Designing a nanobody against an L,D-transpeptidase domain protein

The target is an L,D-TPase catalytic domain-containing protein from Sphingomonadaceae: MHYGDYVWNEQHIPAGDIWVRIDLARQLLSVFRDGHEIGSAVILYGTDGKPTPTGVFPILEKRETHVSSLYDASMPYMMRLTGDGVAIHASNVRRGAATHGCIGIPPSFAALLFKAVSNGDKVAILPPREKSS

The starting binder is a 121-residue nanobody: QVQLVESGGGSVQAGGSLRLSCAASGVTEDIQMQGWFRQAPGKQREFVAAISIRGGSTYYADSVKGRFTITRDNAKNTMYLQMDSLKPEDTAVYYCNAFGFVDPDKFEDYWGQGTQVTVSS

Predicted complex (target, then binder):
């Protein structure tokens, strides 16, 4: 997949719980329903000064249109993961663009994901593979 | 197999406190997080709080931050939710949850049967 590309195919996938895997090392987000992948997209994530957190997070809230007062930024299709404002949201996906710790995804994919998820659905964020240590 | 059993629900007046317990058995190294969710009648289930099993990091929904405290007793495989300054809006069935991720095609998501919490004004 190329920068800004995504795949969405839920044909023949049973209804079931949704969860999301964010692989920071590969810069990919994957969406699963009933244990089957139904979508994936290339992501943007945090910089050194504002790292994207890792671990397992439930989606805390969803807002179709949101303006972050912390970052003075628009966050279309916002799906918040932390109490301090880390979220998945639509953004123009470009190499090197800063996200201030949030996970940015292509706008058309964000709309699909937003419709598919509910508050409480789990998001697993895996750490980068190539750490300089 | 993972089994989750909630207890500690009940009725209290607004401003009161309750402590929920979730006894877990069969928890594997694949389970990474435990948490509490709640569902009021006619509403969708919502996240309340979670705790990482290995790291102890805690997460709270905005609506409960500062009032609820999640803890875990590793020796008893039991998770607790201390609920203080309860409001009528906290009235719901509270569910214990355990979640783990192994690989792209496998996750484990277990739920208890729920315990009722009722907060009277």
């Amino acid at each position: 997949m190329h920068y800004g590309d995504y795949v969405w195919n839920e044909q023949h996938i049973p209804a079931g719980d949704i969860w999301v895997r964010i692989d920071l090392a590969r810069q990919l987000l994957s969406v699963f329903r009933d244990g089957h992948e139904i979508g994936s997209a290339v992501i943007l994530y945090g910089t050194d000064g504002k790292p994207t957190p890792t671990g397992v997070f439930p989606i805390l809230e969803k807002r179709e249109t949101h303006v972050s007062s912390l970052y003075d930024a628009s966050m279309p299709y916002m799906m918040r993961l932390t109490g301090d404002g880390v979220a998945i949201h639509a953004s123009n996906v470009r190499r090197g663009a800063a996200t201030h710790g949030c996970i940015g995804i292509p706008p058309s994919f964000a709309a699909l994901l937003f419709k598919a998820v509910s508050n409480g659905d789990k998001v697993a964020i895996l750490p980068p593979r190539e750490k300089s240590s | 197999q993972v089994q989750l059993v909630e207890s500690g629900g009940g009725s209290v007046q607004a401003g009161g406190s309750l402590r929920l317990s979730c006894a877990a058995s069969g928890v594997t190294e694949d389970i990474q997080m435990q948490g509490w969710f709640r569902q009021a009648p006619g509403k969708q289930r919502e996240f309340v709080a979670a705790i990482s099993i290995r790291g102890g990091s805690t997460y709270y929904a905005d609506s409960v931050k500062g009032r609820f405290t999640i803890t875990r007793d590793n020796a008893k495989n039991t998770m607790y939710l201390q609920m203080d300054s309860l409001k009528p809006e906290d009235t719901a069935v509270y569910y214990c949850n355990a979640f783990g991720f192994v690989d792209p095609d496998k996750f484990e998501d277990y739920w208890g049967q729920g315990t009722q919490v009722t907060v009277s004004s």

The site is mostly strand surface, where the target's nonpolar Trp19, Val56, Pro58, Leu60, Ala124 and Leu126 mix with charged Asp17, Arg21 and Lys122. The binder meets it with its CDR loops and with framework Phe37 and Phe47. Numbering runs sequentially along each chain, not by an antibody scheme.

All structures and outcomes here are computed, and none is confirmed by experiment. Each variant is built on the baseline, the best design so far. Mutations are always in the binder.

1. Y59L is predicted to hurt binding badly. Tyr59, in CDR2, only grazes the target's Phe57, yet with leucine the complex has no reliable pose. So slight a contact does not explain so large a loss.

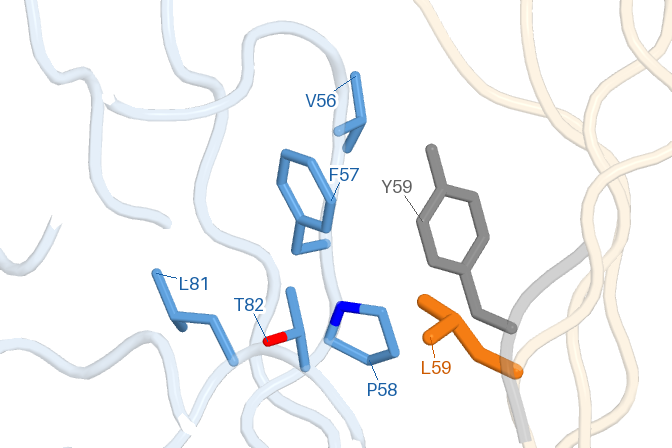
Y59L near target Val56, Phe57 and Pro58, with the old side chain gray, the new one orange and target residues blue. Throughout, dashed lines are the polar contacts of just the one model drawn; some don't hold up in repeat predictions, and the text doesn't count them.

2. In the F99E variant, predicted binding is much weaker than in the baseline. Phe99, in CDR3, rests against the target's Val56 and Lys122, and the variant finds no dependable fit. Glutamate could in principle pair with lysine, but the site probably needs nonpolar cover more.

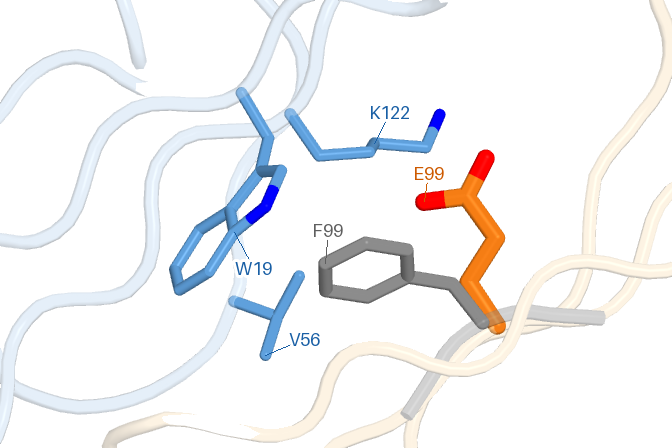
F99E with target Trp19, Val56 and Lys122.

3. The variant with F99I, F101M and F107V is expected to bind far worse. These CDR3 rings cover the target's Val56 and Lys122 (Phe99), Ala124 and Leu126 (Phe101), and Trp19 (Phe107). The replacements are all hydrophobic, but the pose becomes uncertain, and no single mutation can be blamed.

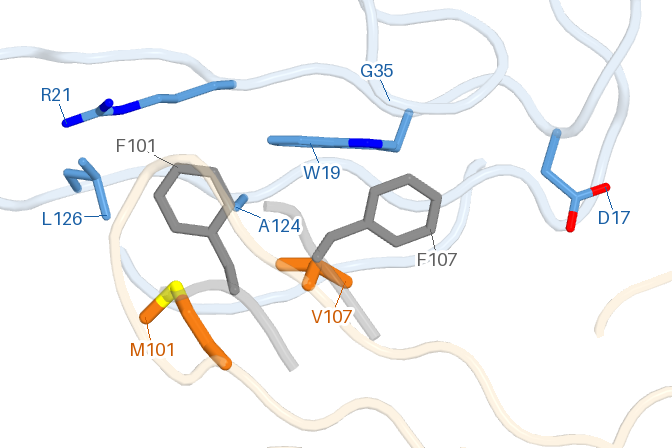
F101M and F107V laid onto the baseline pose, near target Trp19, Ala124 and Leu126.

4. The model suggests that Y59F, N97Q and F107D together leave affinity much lower. No trustworthy pose emerges. Lengthening CDR3's Asn97 may upset its hydrogen bond to the target's Lys122, and aspartate is a poor substitute for a ring against Trp19, but these effects cannot be separated.

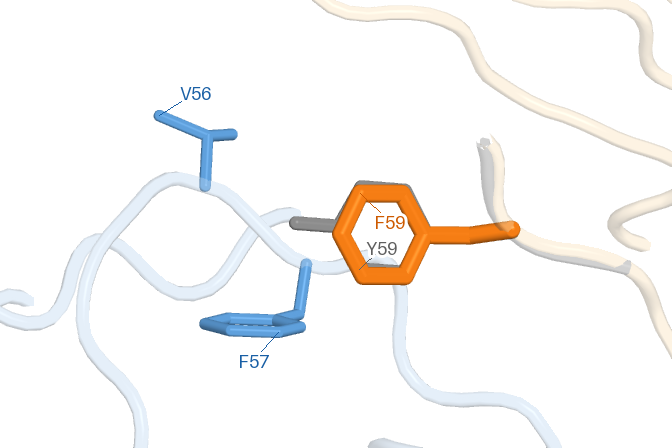
Y59F laid onto the baseline pose, near target Val56 and Phe57.

5. Combining M33F, F99P and F107W makes the binder far inferior in predicted binding, with no settled pose. Met33, in CDR1, shares the target's Val56 with Phe99, so both partners of that residue change. Proline also constrains the backbone, and tryptophan adds bulk beside the target's Trp19; any of these may contribute.

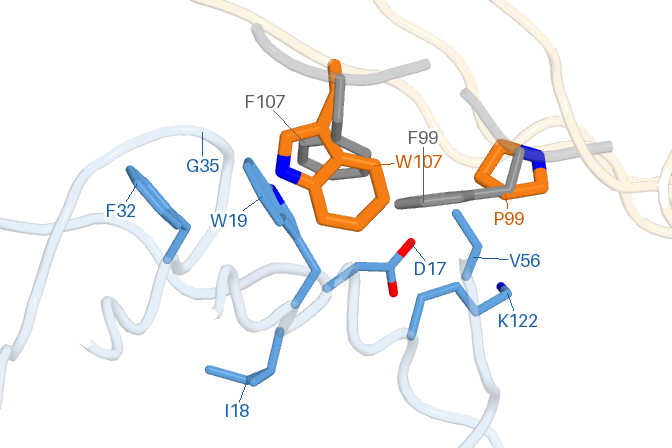
F107W and F99P laid onto the baseline pose, near target Trp19, Val56 and Lys122.

6. Per the model, binding after Y59M moves downward. Methionine reaches further than tyrosine did, packing against the target's Phe57, Pro58 and Leu60. The binder's Gln44 gains a hydrogen bond to Ser118 and its Asp105 a salt bridge to Arg21, but Met33 leaves Val56. That loss may outweigh the gains: more contacts need not mean a better interface.

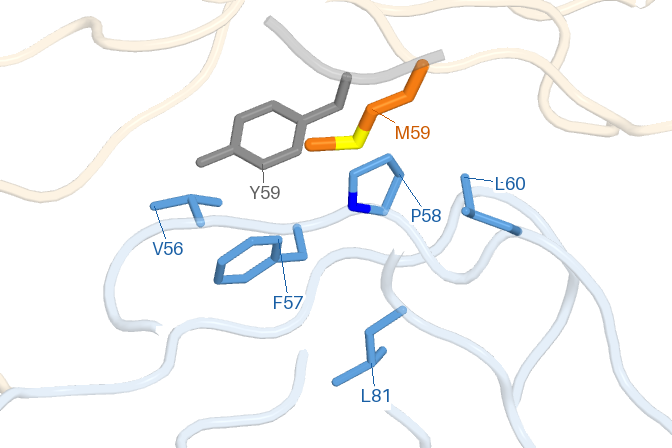
Y59M with target Phe57, Pro58 and Leu60.

7. The combination of N97A, D105P and F107Y is predicted to hurt binding severely, and the binder cannot be placed with confidence. Alanine cannot keep Asn97's hydrogen bond to the target's Lys122, and tyrosine adds a hydroxyl near Trp19. Asp105 has no stable contact, though proline there could reshape CDR3. The cause remains open.

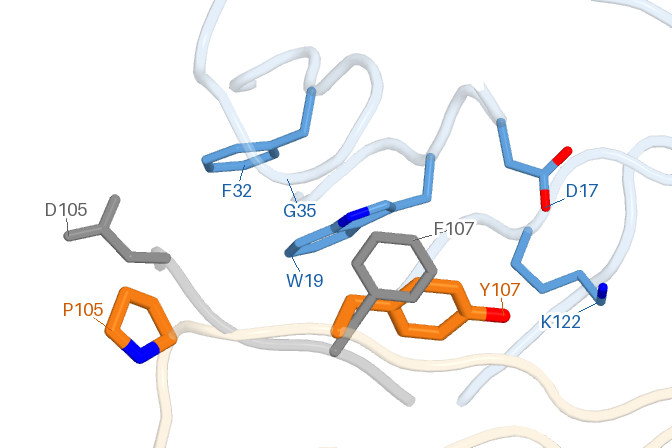
F107Y and D105P laid onto the baseline pose, near target Asp17, Trp19 and Lys122.

8. In the Q32T variant, modelled binding is far weaker. Gln32, in CDR1, only brushes the target's Val56, and threonine leaves the pose unresolved. The contacts give no clear reason, though branching next to the backbone may crowd the loop.

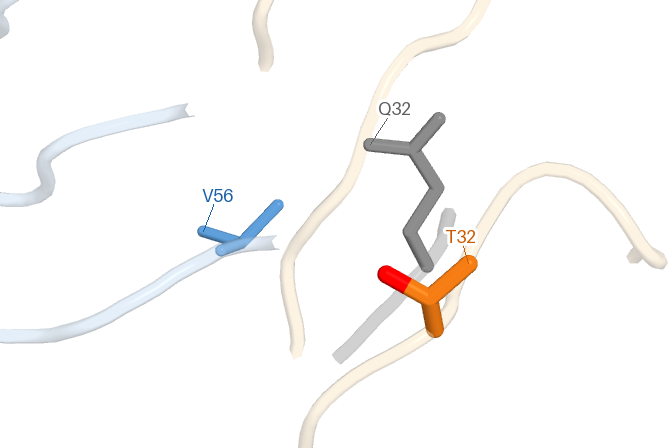
Q32T beside target Val56.

9. The Q32A variant is expected to bind far better. Alanine packs against the target's Val56, which glutamine hardly reached. The binder's Met33 gains contact with Lys122 as Phe37 loses it, and framework Trp111 forms a hydrogen bond to Asp17. A small, unbranched side chain plausibly lets CDR1 settle closer. Q32A is carried forward as the new baseline.

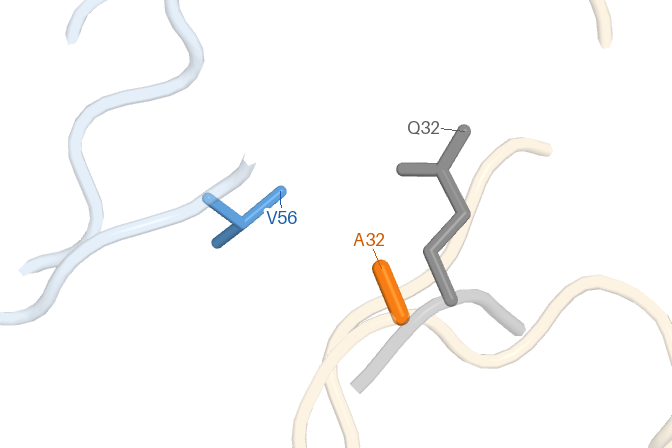
Q32A beside target Val56.

10. The model suggests that F99W leaves affinity far lower. In the new baseline, Phe99 touches the target's Trp19 as well as Val56 and Lys122. Tryptophan keeps the aromatic character but yields no convincing complex. Taken with F99E, this suggests that both size and polarity matter here.

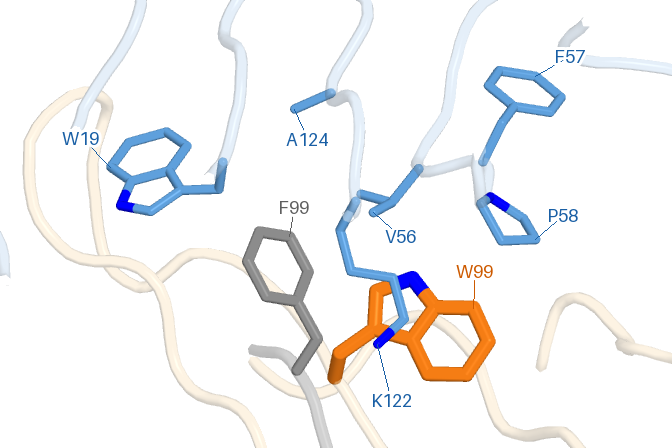
F99W with target Trp19, Val56 and Lys122.

11. K106R leaves the binder on par with the baseline in predicted binding. Neither lysine nor arginine at this CDR3 position holds a lasting contact with the target, and the charge is unchanged. The baseline keeps Lys106.

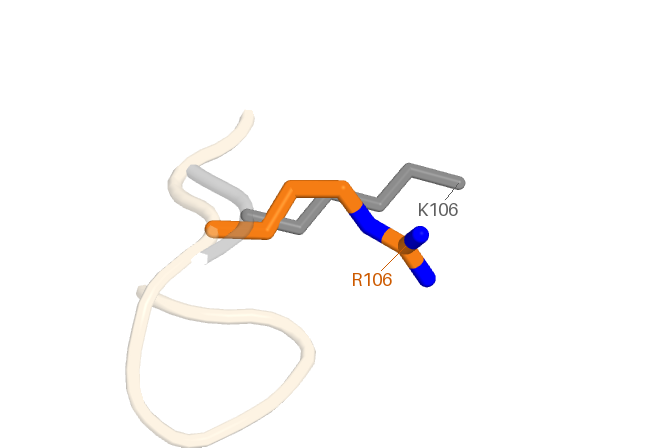
K106R, with no target residue close enough to draw.

12. Per the model, binding after N97T, D105E and F107Y falls steeply. In the baseline, Asn97 hydrogen-bonds to the target's Lys122, Asp105 skims Arg21, and Phe107 lies against Trp19, Arg21 and Ala124. Each swap looks conservative, yet together they leave no credible pose.

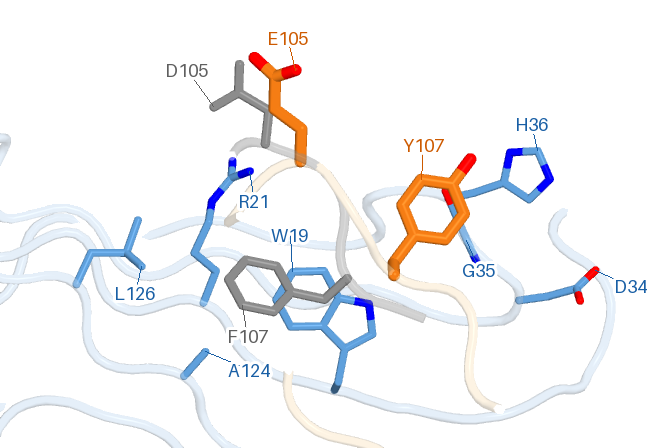
F107Y and D105E laid onto the baseline pose, near target Trp19, Arg21 and Ala124.

13. Together, Y59K, N97L and F101K are predicted to hurt binding. Lys59 keeps tyrosine's packing on the target's Pro58 and Leu60. Leu97 touches Lys122 without the hydrogen bond, and Lys101 gives up Phe101's contact, which in this baseline is with Val56. Elsewhere, the binder's Ala50 reaches Pro58 and Phe107 reaches Val56, but Met33 leaves Phe57 and Asp62 nears the like-charged Glu61. The lost bond, lost packing and repulsion may all contribute.

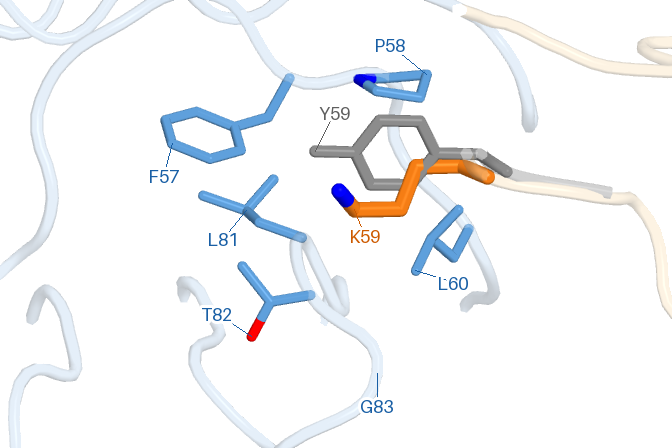
Y59K with target Phe57, Pro58 and Leu60.

14. In the variant with Y59F, N97W and F107M, computed binding is much weaker, and the pose is undetermined. Tyr59 loses its hydroxyl by the target's Pro58 and Leu60, and Phe107 loses its ring by Trp19. A bulky tryptophan replacing Asn97 at Lys122 is a plausible culprit, but it is not tested alone.

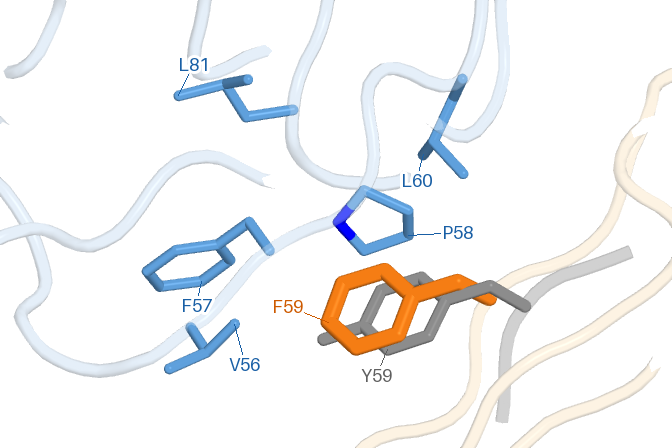
Y59F with target Phe57, Pro58 and Leu60.

15. The variant with A32F, F99L and D105E is expected to bind far worse, with no well-defined pose. It puts bulk where Ala32 meets the target's Val56, removes Phe99's ring and lengthens the acid near Arg21. The result fits the preferences inferred at positions 32 and 99 without isolating either.

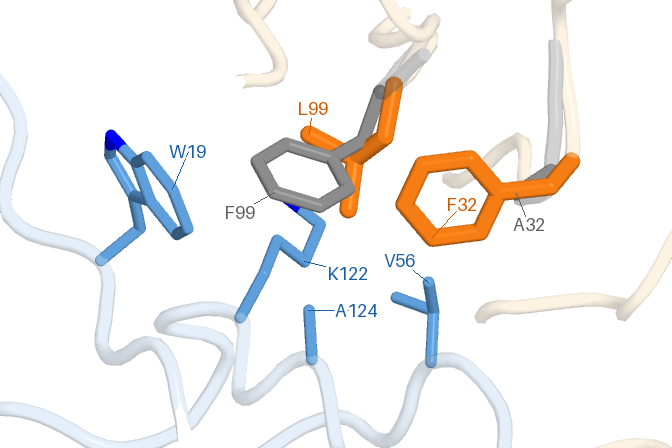
F99L and A32F laid onto the baseline pose, near target Trp19, Val56 and Lys122.

16. The model suggests that M33L, F101M and F107A together leave affinity higher. Leu33 keeps the target's Val56, Pro58 and Lys122 but releases Phe57, which the binder's Tyr59 picks up. Position 101 moves from Val56 to Trp19 and Ala124, while Ala107 retains only Trp19. Shrinking residue 107 may make room for the flexible methionine. F101M also appears in the much weaker variant 3, so the credit belongs to the set. All three mutations join the baseline.

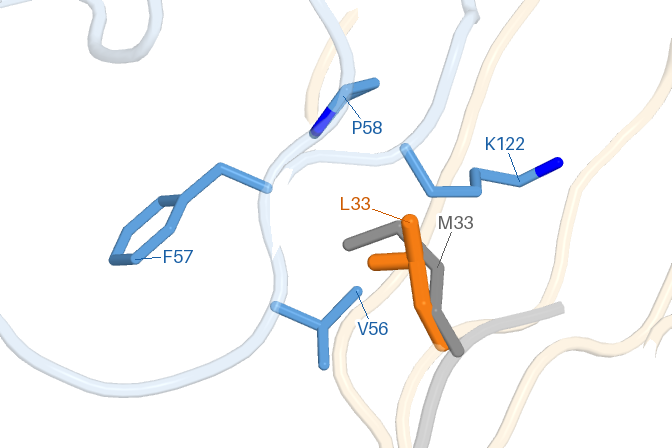
M33L with target Val56, Phe57, Pro58 and Lys122.

17. P104V leaves the binder on par with the baseline in predicted binding. This CDR3 position hydrogen-bonds to the target's Arg21 through its backbone, so the bond survives the swap. Valine adds contact with Leu126 to no evident benefit, and Pro104 stays.

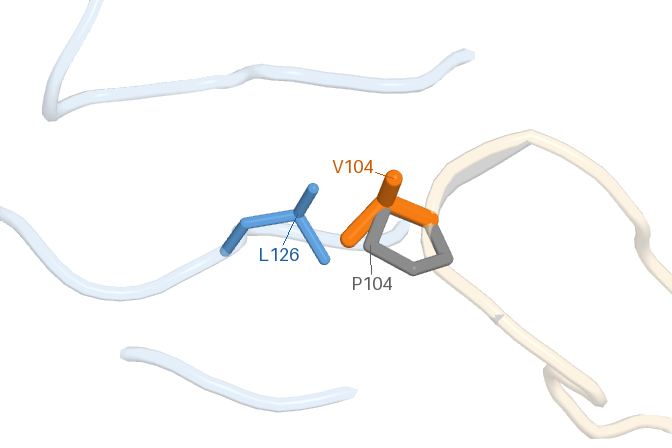
P104V beside target Leu126.

The best design is variant 16, which carries Q32A, M33L, F101M and F107A. Its interface is modelled with confidence, and it is predicted to bind far better than the starting design: QVQLVESGGGSVQAGGSLRLSCAASGVTEDIALQGWFRQAPGKQREFVAAISIRGGSTYYADSVKGRFTITRDNAKNTMYLQMDSLKPEDTAVYYCNAFGMVDPDKAEDYWGQGTQVTVSS

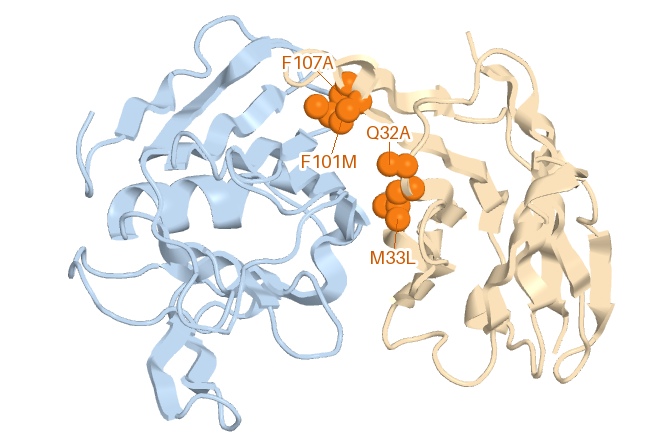
The whole final complex, target pale blue and binder pale orange, with side chains that differ from the start as orange spheres.

The predictions favor closely fitted nonpolar packing. Around the target's Val56, that means a small residue at binder position 32, an aliphatic one at 33 and phenylalanine at 99, which also reaches Trp19 and Lys122. Met101 and Ala107, as a pair alongside Leu33, suit Trp19. The binder's Tyr59 and Phe47 cover Pro58 and Leu60, and Phe37 rests on Gly120.

Polar partners complete the modelled interface. The target's Lys122 takes a hydrogen bond from Asn97 and a salt bridge from Asp109. Its Arg21 pairs with Asp105 and the backbone of residue 104, and its Asp17 with Arg45 and Trp111, although the like-charged Asp109 lies close.

The predictions disfavor charge or extra bulk at 99, threonine at 32, and leucine or methionine at 59. Every variant replacing Asn97 also fares worse, though always in company with other mutations. Positions 104 and 106 tolerate the swaps tried but gain nothing from them.